# Worked Example: Residue Substitutions in a Nanobody Against Piso0_001885

The target is the Piso0_001885 protein from the yeast Pichia sorbitophila.

Target sequence: MTVTSSFINDTKNETIIERRINDFGKKDLDQLRELFLEYSKELGIDLSFQGFQEECDNILSKYSPAVGGDAILLYDCAEAAGCVALRKIDHDTCEMKRLYVRNKFRSKKFGFQLASSIIKIAKELGYKSLKLDTLSSMTSAVRLYKSLGFCATDPYIYNPIETAEFYKLKL

Starting nanobody, with residues numbered sequentially along the chain: DVQLQASGGGSVQAGGSLRLSCVASQNISDFLQVGWYRQVPGSQRERVALILEKFIYYAGSVEGRFTISRDNAKNSIYLQMNNLKPEDSAVYYCRAQDDDDYWGQGTQVTVSS

Backbone model:
């Protein structure tokens, strides 16, 4: 029997576990979809220009290993805390998407942990560049990306939002 | 609980073929993913082939040589391995996953040069 990063319980131990999409069960896939919907609601912006509804209906079409993608679901003591996804743009370039940490779990550096993990996956998959778009108003996210070595770059994807900003990390 | 019984391993010369079978004790047709993994002593278990819903993945080292399939009527998962190489030698494990994760006991594949 293969176990995820296993945890040994004494009465006060906490376990933080990342699960990749290639190890998901149905509950994990449903949980990831729920976090994507929460991300969209919290963002407060109509994401239809990205095909968001179709993405949520068919997560594996963008984020499965078969199409060059990946995703991570982070659990804190068996409760889903956050997620991040990776999609292929072309042979050398991928995109970080849907980095989200539930409000209850903020201040635990899970955003940094998730972003760091997906960067490792992007390197593992052989990509040479990792890109993202964000909004200038998302000051905590921008600060996080800069701390991870992302630099501003030219727009690489259609984004009609005036304050959209684009970042790139060489892998 | 689902029990997976793997079979079909053995010794072959390089360039040869083997077909691995994995029989489940109950219906697994609705499981999110089924697959084959392999492990060489001292290494991490490596994903070889995966059916994830309608999407099929192969490790780059086996693509074009190995084919994963399943027969839902027989609750079985197969791995056809053609043009075998010495580096394909390993214990091969089948896996079926839904909300719980089930592994077969493994079957040894040994490819001699």
């Amino acid at each position: 029997m293969t176990v995820t990063s296993s945890f040994i319980n004494d009465t006060k131990n906490e376990t933080i576990i990342e699960r990749r999409i290639n190890d998901f069960g149905k509950k994990d896939l449903d949980q990831l979809r729920e976090l994507f919907l929460e991300y969209s609601k919290e963002l407060g912006i109509d994401l239809s220009f990205q095909g968001f509804q179709e993405e949520c209906d068919n997560i594996l079409s963008k984020y499965s290993p078969a199409v060059g993608g990946d995703a991570i679901l982070l659990y804190d003591c068996a409760e889903a805390a956050g997620c991040v996804a990776l999609r292929k743009i072309d042979h050398d370039t991928c995109e970080m998407k849907r980095l989200y940490v539930r409000n209850k779990f903020r201040s635990k550096k899970f955003g940094f942990q998730l972003a760091s993990s997906i960067i490792k996956i992007a390197k593992e998959l052989g990509y040479k560049s990792l890109k993202l778009d964000t909004l200038s108003s998302m000051t905590s996210a921008v600060r996080l990306y800069k701390s991870l070595g992302f630099c501003a770059t030219d727009p690489y994807i259609y984004n009609p939002i005036e304050t959209a900003e684009f970042y790139k990390l060489k892998l | 609980d689902v029990q997976l019984q793997a079979s079909g391993g053995g010794s072959v010369q390089a360039g040869g073929s083997l077909r691995l079978s994995c029989v489940a004790s109950q219906n697994i047709s609705d499981f999110l993913q089924v697959g084959w993994y392999r492990q060489v002593p001292g290494s991490q278990r490596e994903r070889v082939a995966l059916i994830l819903e309608k999407f099929i993945y192969y490790a780059g080292s086996v693509e074009g040589r190995f084919t994963i399939s399943r027969d839902n009527a027989k609750n079985s998962i197969y791995l056809q391995m053609n043009n075998l190489k010495p580096e394909d030698s390993a214990v091969y494990y089948c896996r079926a996953q839904d909300d719980d994760d089930y592994w077969g006991q493994g079957t040894q594949v040994t490819v001699s040069s």

Every structure and effect described here is computed, not measured: a plausible prediction that no experiment has checked.

1. The first variant is built on the starting design, which serves as the running best. It carries one substitution, Asp101→Glu, in CDR3. The original aspartate makes no steady contact with the target. Predicted binding of this binder to the target, given Asp101→Glu, stays about level, so the starting design remains the running best. The new glutamate also finds no steady partner on the target. Both side chains are acidic and differ only in length, so a small effect is unsurprising where neither is engaged.

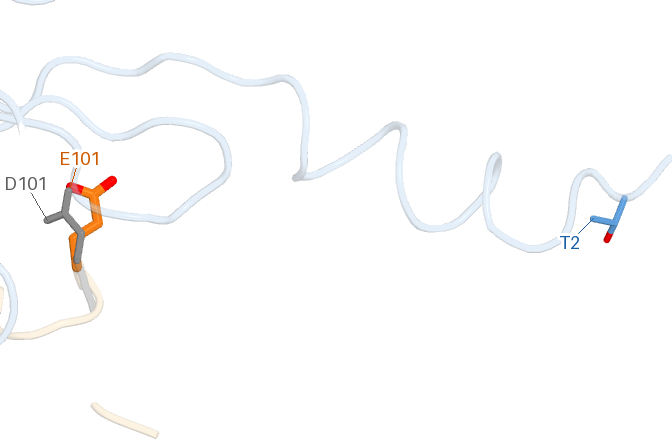
Close-up of Asp101→Glu near target Thr2, with the old side chain in gray, the new one in orange and the target's residues in blue. Each close-up shows one of several predicted models, with close polar atoms joined by dashes; only those that persist from model to model count as bonds in the text.

2. Next comes Arg95→Val, also in CDR3 and also made on the starting design. Arg95 forms a salt bridge with the target's Asp23, pairing a positive binder side chain with a negative target one. Flag on Arg95→Val: a probable large affinity loss, by prediction. The running best is unchanged. The model no longer settles on a dependable placement for the variant, so no new contacts can be read from it. The likely reason is charge: valine is neutral and cannot answer Asp23.

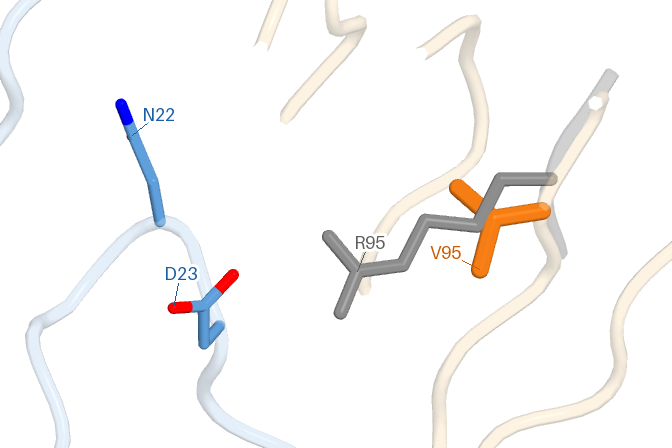
Close-up of Arg95→Val beside target residues Asn22 and Asp23.

3. The third variant tests Gln97→Val in CDR3, again on the starting design. Gln97 lies against the target's Asp23, and its side chain hydrogen-bonds to that residue's backbone. What Gln97→Val does to predicted binding is strengthen it, by a plain margin, and the variant becomes the running best. Val97 makes only light contact with target Asp23, Phe24 and Gly25, and the hydrogen bond is gone. Elsewhere, the binder's Leu32 now also packs against target Leu29. One inference is that a compact nonpolar side chain suits the neighborhood of Phe24 better than a polar amide does, though such light contacts explain the gain only in part.

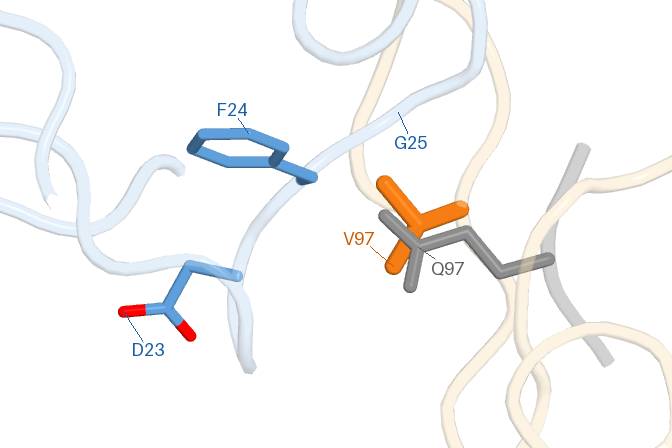
Close-up of Gln97→Val beside target residues Asp23, Phe24 and Gly25.

4. With Val97 in place, the next substitution is Gln33→Tyr in CDR1. The side chain of Gln33 hydrogen-bonds to the backbone of two target residues, Asn22 and Phe24. The Gln33→Tyr variant is modelled as strongly detrimental, and the running best stays as it was. No trustworthy pose emerges for the tyrosine, so its contacts remain unknown. Tyrosine is much bulkier than glutamine and lacks its amide group, so it probably cannot take over the same pair of hydrogen bonds in the same space.

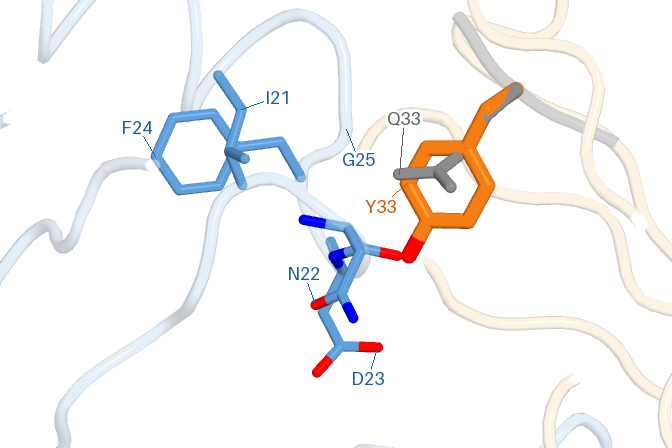
Close-up of Gln33→Tyr, laid onto the earlier design's pose, with target residues Ile21, Asn22, Asp23, Phe24 and Gly25.

5. Attention moves to CDR2 with Phe55→Tyr, made on the design carrying Val97. Phe55 packs against the target's Leu60, Ser61 and Val67. Judged against the running best, the Phe55→Tyr variant's predicted hold on the target is plainly firmer, and it takes over as the running best. Tyr55 keeps all three of those packing contacts and adds a hydrogen bond to target Asn58. The gain probably reflects that pairing: the aromatic ring is retained, while the added hydroxyl gives the polar Asn58 a partner.

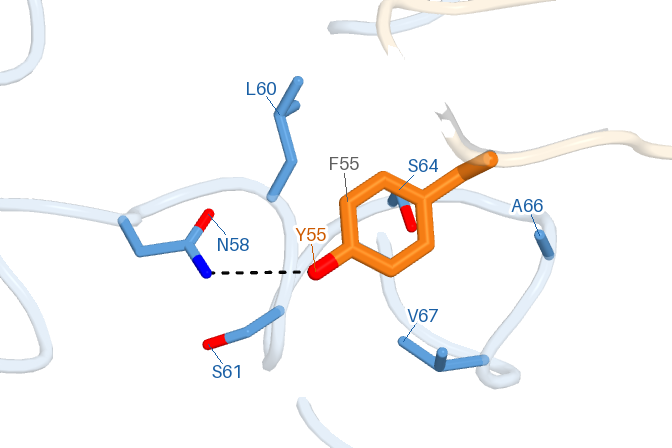
Close-up of Phe55→Tyr with target residues Asn58, Leu60, Ser61, Ser64, Ala66 and Val67.

6. Three substitutions now arrive together: Asp30→Asn in CDR1, and Arg95→Lys and Asp99→Gly in CDR3. In the running best, the backbone of Asp30 hydrogen-bonds to target Lys26, Arg95 holds its salt bridge with target Asp23, and Asp99 both packs against target Lys27 and forms a salt bridge with it. Predicted binding of this binder to the target, given the three changes, drops steeply, and the running best stands. The model gives no reliable placement for any of the new residues. Glycine has no side chain with which to meet Lys27, which may contribute, but the variant cannot show how the loss divides among the three.

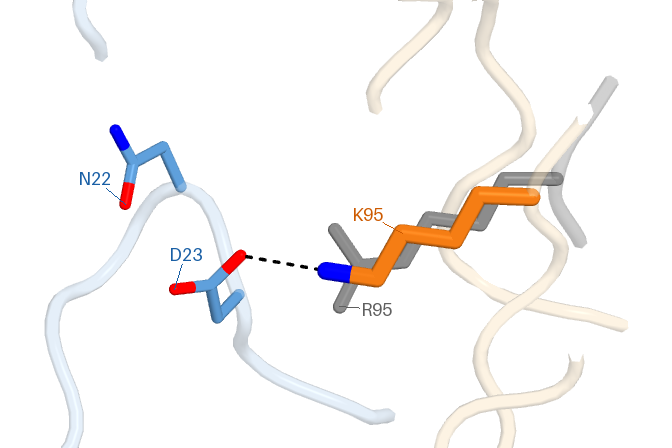
Close-up of Arg95→Lys beside target residues Asn22 and Asp23.

7. The seventh variant makes a single substitution in CDR2, Tyr57→Phe, which removes one hydroxyl group and leaves the ring. Tyr57 packs against the target's Pro65 and Ala66. Flag on Tyr57→Phe: a probable affinity loss, plain rather than large, by prediction. The running best is kept. Phe57 still rests on Pro65 but no longer reaches Ala66. The reduced contact fits the weaker result, and the side chain's lost polarity may matter too, although no hydrogen bond from Tyr57 to the target is seen.

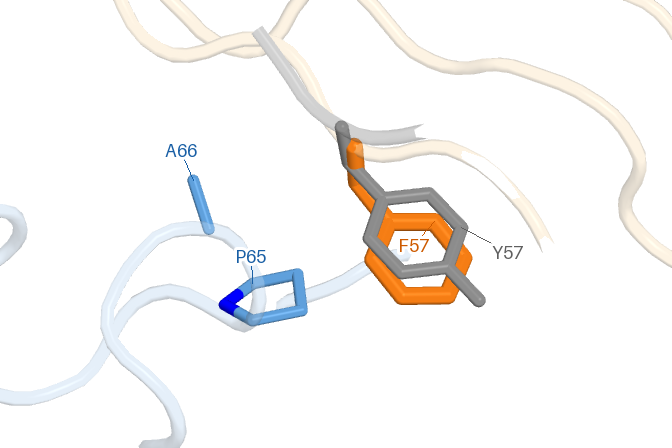
Close-up of Tyr57→Phe beside target residues Pro65 and Ala66.

8. Another triple variant enlarges three side chains at once: Leu32→Phe in CDR1, Leu52→Trp in CDR2 and Val97→Phe in CDR3. Leu32 packs against target Phe24, Gly25, Lys26 and Leu29. Leu52 packs against target Leu60, and Val97 lightly meets Asp23, Phe24 and Gly25. What this combination does to predicted binding is weaken it severely, so the running best does not change. None of the three aromatic residues receives a dependable position. All three replacements remain nonpolar, so excess size is the likelier problem, but which of them is at fault cannot be told.

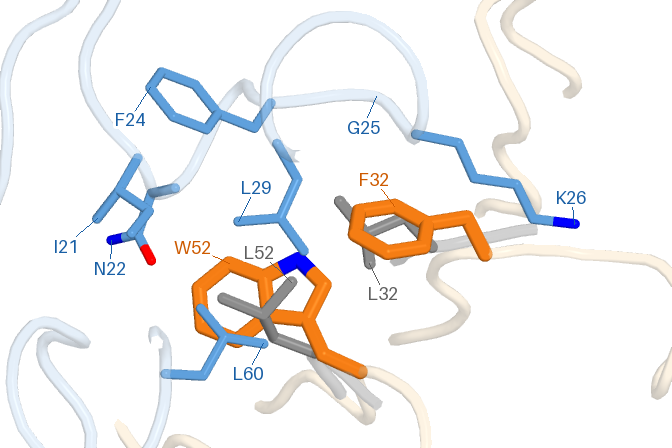
Close-up of Leu32→Phe and Leu52→Trp with target residues Ile21, Asn22, Phe24, Gly25, Lys26, Leu29 and Leu60.

9. Position 55 returns with Tyr55→Asn. In the running best, Tyr55 hydrogen-bonds to the target's Asn58 and packs against Leu60, Ser61 and Val67. The Tyr55→Asn variant is computed to be strongly detrimental, and the running best holds its place. The model offers no firm pose for Asn55. Asparagine is polar and could in principle form hydrogen bonds, but it has no aromatic ring to cover Leu60 and Val67. Losing that nonpolar surface is the probable cause.

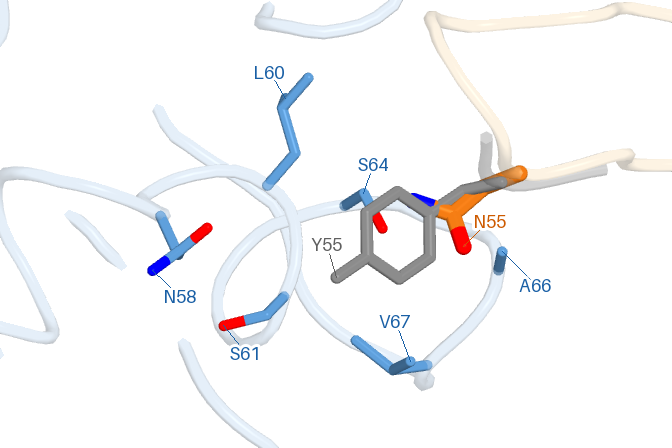
Close-up of Tyr55→Asn with target residues Asn58, Leu60, Ser61, Ser64, Ala66 and Val67.

10. A similar exchange follows in CDR1: Leu32→Asn, tested alone. Leu32 packs against the target's Phe24, Gly25, Lys26 and Leu29. Judged against the running best, the Leu32→Asn variant's predicted hold on the target is far looser, and the design is not carried forward. The asparagine cannot be placed with any confidence. Its polar side chain is a poor match for nonpolar neighbors such as Phe24 and Leu29, which probably accounts for much of the loss.

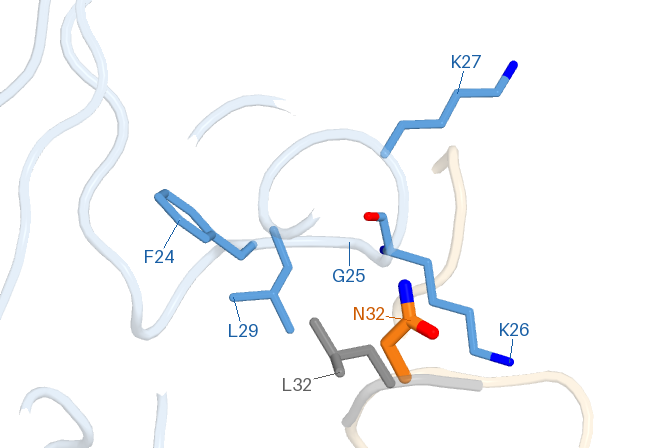
Close-up of Leu32→Asn, laid onto the earlier design's pose, with target residues Phe24, Gly25, Lys26, Lys27 and Leu29.

11. Asp30→Asn, one of the three changes in the sixth variant, is now tried by itself. Asp30 contacts target Lys26 through a hydrogen bond made by its own backbone, not its side chain. Predicted binding of this binder to the target, given Asp30→Asn, stays about level, and the running best remains in force. Asn30 shows no steady contact with the target, so even that backbone hydrogen bond seems to carry little weight. The result also suggests that the sixth variant's heavy loss came mainly from its other changes or from the combination.

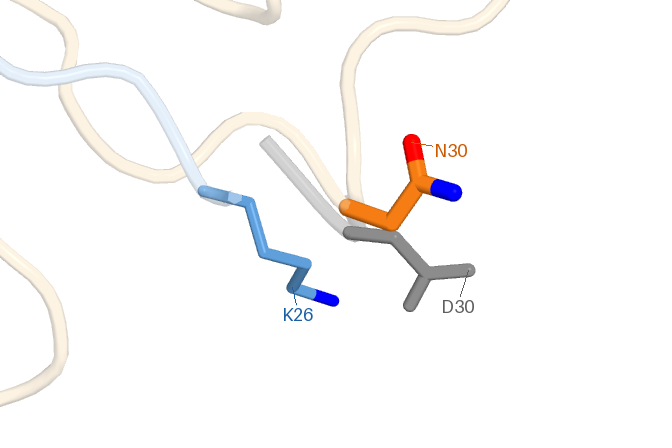
Close-up of Asp30→Asn beside target residue Lys26.

12. Three substitutions are again combined: Asp30→Tyr and Leu32→Ile in CDR1, with Leu52→Val in CDR2. Before the change, the backbone of Asp30 hydrogen-bonds to target Lys26, Leu32 packs against Phe24, Gly25, Lys26 and Leu29, and Leu52 packs against Leu60. Flag on the combination: a probable large affinity loss, by prediction. The running best is retained. No reliable pose is found for any of the three new residues. Tyrosine is far larger than aspartate, while the other two changes are modest, but the data do not separate their effects.

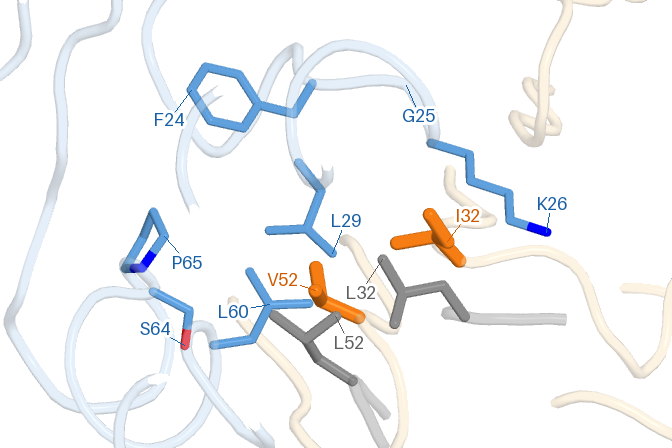
Close-up of Leu32→Ile and Leu52→Val with target residues Phe24, Gly25, Lys26, Leu29, Leu60, Ser64 and Pro65.

13. Position 33 is revisited with Gln33→Asn, which keeps the amide group on a shorter side chain. Gln33 hydrogen-bonds to the backbone of target Asn22 and Phe24. What Gln33→Asn does to predicted binding is strengthen it, by a plain margin, and the variant becomes the running best. Asn33 retains both hydrogen bonds. Around it, binder Leu50 now packs against target Asn22 and Leu52 against Ile21, while Asp30 loses its bond to Lys26 and Leu32 its contact with Phe24. Binder Arg95 also comes near target Arg19, a pairing of like charges. The shorter amide may allow a better overall fit, with the new packing outweighing the losses.

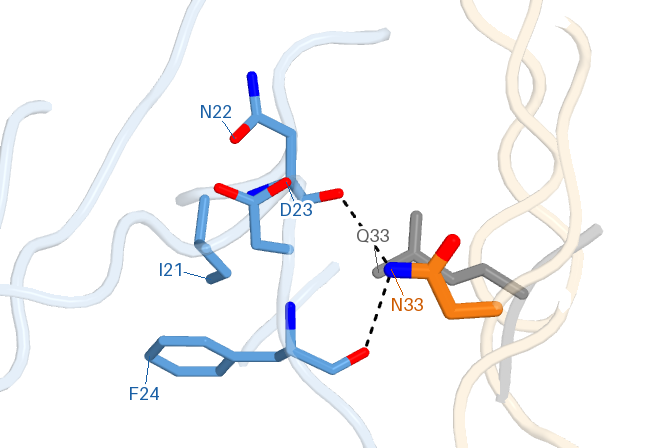
Close-up of Gln33→Asn with target residues Ile21, Asn22, Asp23 and Phe24.

14. Built on the Asn33 design, the next variant makes Asp99→Asn in CDR3. Asp99 packs against target Lys27 and forms a salt bridge with it. The Asp99→Asn variant is predicted to be inconsequential, and the running best is unchanged. Asn99 still packs against Lys27, but the salt bridge is gone because asparagine carries no charge. The packing contact may therefore matter more here than the charge pairing.

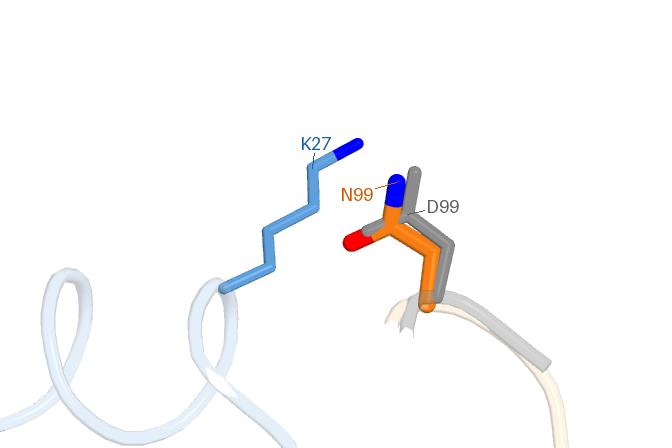
Close-up of Asp99→Asn beside target residue Lys27.

15. Val97→Ile enlarges a nonpolar side chain slightly. Val97 makes light contact with the target's Arg19, Asp23, Phe24 and Gly25. Judged against the running best, the Val97→Ile variant's predicted hold on the target is neither clearly firmer nor looser, so Val97 stays. Ile97 packs more definitely on Asp23 and Gly25, but is no longer seen near Arg19 or Phe24. The two residues are chemically alike, and the changes in contact may simply offset each other.

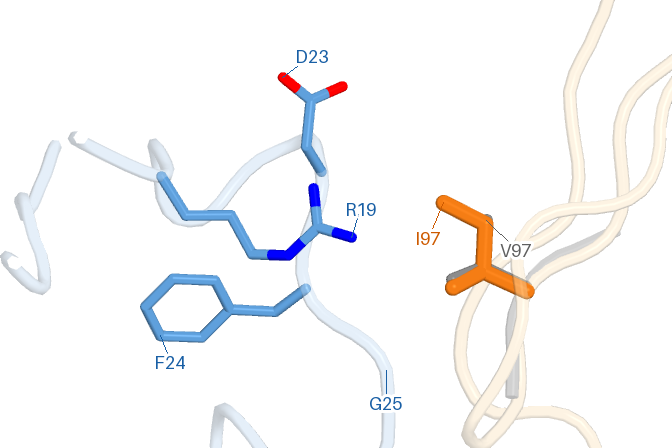
Close-up of Val97→Ile with target residues Arg19, Asp23, Phe24 and Gly25.

16. This variant combines Tyr55→Phe in CDR2 with Val97→Gln and Asp101→Ser in CDR3; the first two restore residues of the starting design. In the running best, Tyr55 packs against target Leu60, Ser61, Ser64 and Val67, Val97 makes its light contacts, and Asp101 lies loosely near Arg19. Predicted binding of this binder to the target, given these changes, falls sharply, and the running best survives. Phe55 loses Ser64, Gln97 regains a hydrogen bond to the backbone of Asp23, and Ser101 has no steady contact. Arg95 also moves away from Arg19, which relieves a like-charge approach. Serine removes a negative charge near Arg19, a possible factor, but the visible contacts do not fully explain so large a drop.

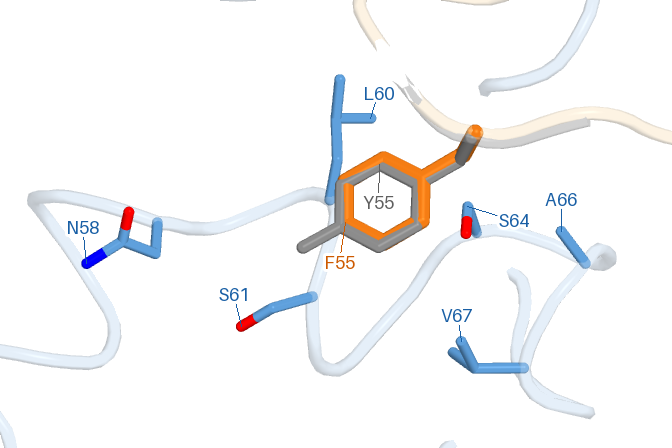
Close-up of Tyr55→Phe with target residues Asn58, Leu60, Ser61, Ser64, Ala66 and Val67.

17. The last variant joins Leu32→Ile in CDR1, Tyr57→Trp in CDR2 and Asp99→Asn in CDR3. Leu32 packs against target Gly25, Lys26 and Leu29, Tyr57 against Pro65, and Asp99 against Lys27, with a salt bridge to the same lysine. Flag on the combination: a probable affinity gain of plain size, by prediction. It becomes the running best. Ile32 keeps its predecessor's contacts, Trp57 packs against both Pro65 and Ala66, and Asn99 keeps the packing without the salt bridge. Tryptophan's larger aromatic surface may help, but the gain belongs to the set, since no variant isolates it.

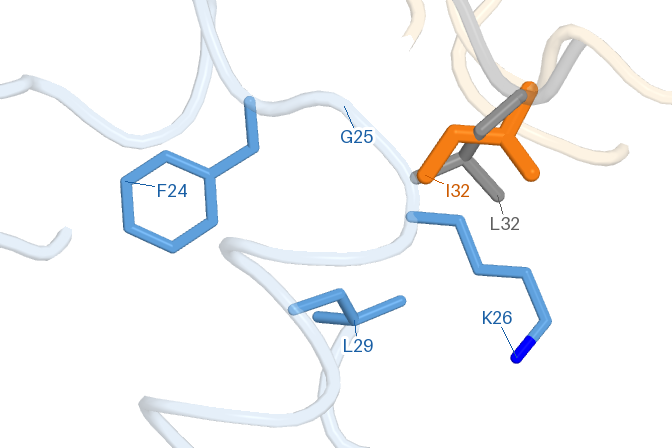
Close-up of Leu32→Ile with target residues Phe24, Gly25, Lys26 and Leu29.

The seventeenth variant is the overall best, and its predicted binding is far stronger than that of the starting design. It differs from the start by Leu32→Ile, Gln33→Asn, Phe55→Tyr, Tyr57→Trp, Gln97→Val and Asp99→Asn. In its modelled complex, Tyr55 again hydrogen-bonds to target Asn58, Arg95 keeps its salt bridge with Asp23 while lying near Arg19, and Asp101 now forms a salt bridge with Arg19.

Final nanobody: DVQLQASGGGSVQAGGSLRLSCVASQNISDFINVGWYRQVPGSQRERVALILEKYIWYAGSVEGRFTISRDNAKNSIYLQMNNLKPEDSAVYYCRAVDNDDYWGQGTQVTVSS

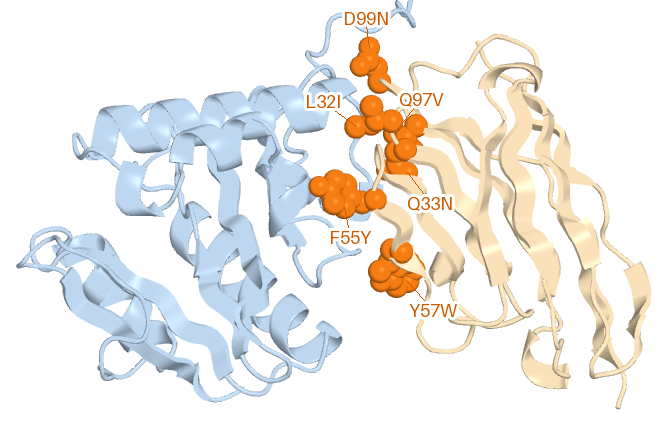
The whole final complex, with the target in pale blue, the binder in pale orange and the side chains that differ from the start shown as orange spheres.

## What this target wants from a binder

The predictions favor a binder whose CDR2 covers the nonpolar patch around target Leu60, Pro65, Ala66 and Val67. Position 55 wants an aromatic ring with a hydroxyl: tyrosine improves on phenylalanine, and asparagine fails badly. Position 57 also favors a polar-edged aromatic. Tyrosine outperforms phenylalanine, and tryptophan appears in the best design, though only alongside other changes.

In CDR1, position 33 wants a short amide that can reach the backbone of Asn22 and Phe24; asparagine is favored over glutamine, and tyrosine is to be avoided. Position 32 needs a nonpolar side chain. Leucine serves well, asparagine does not, and isoleucine appears in both a poor combination and the best one, so its own effect is unsettled. Position 30 tolerates asparagine.

In CDR3, position 95 should keep arginine opposite Asp23: valine is strongly disfavored, while lysine was tried only within a failing group. Position 97 favors a compact nonpolar residue, with valine and isoleucine about equal. Position 99 accepts aspartate or asparagine against Lys27. Position 101 accepts aspartate or glutamate, and an acid there is sensible near Arg19.

The predictions advise against polar replacements where the binder covers nonpolar surface, and against losing the positive charge opposite Asp23. Enlarging positions 32, 52 and 97 together also looks unwise, though which of those changes does the harm remains unknown.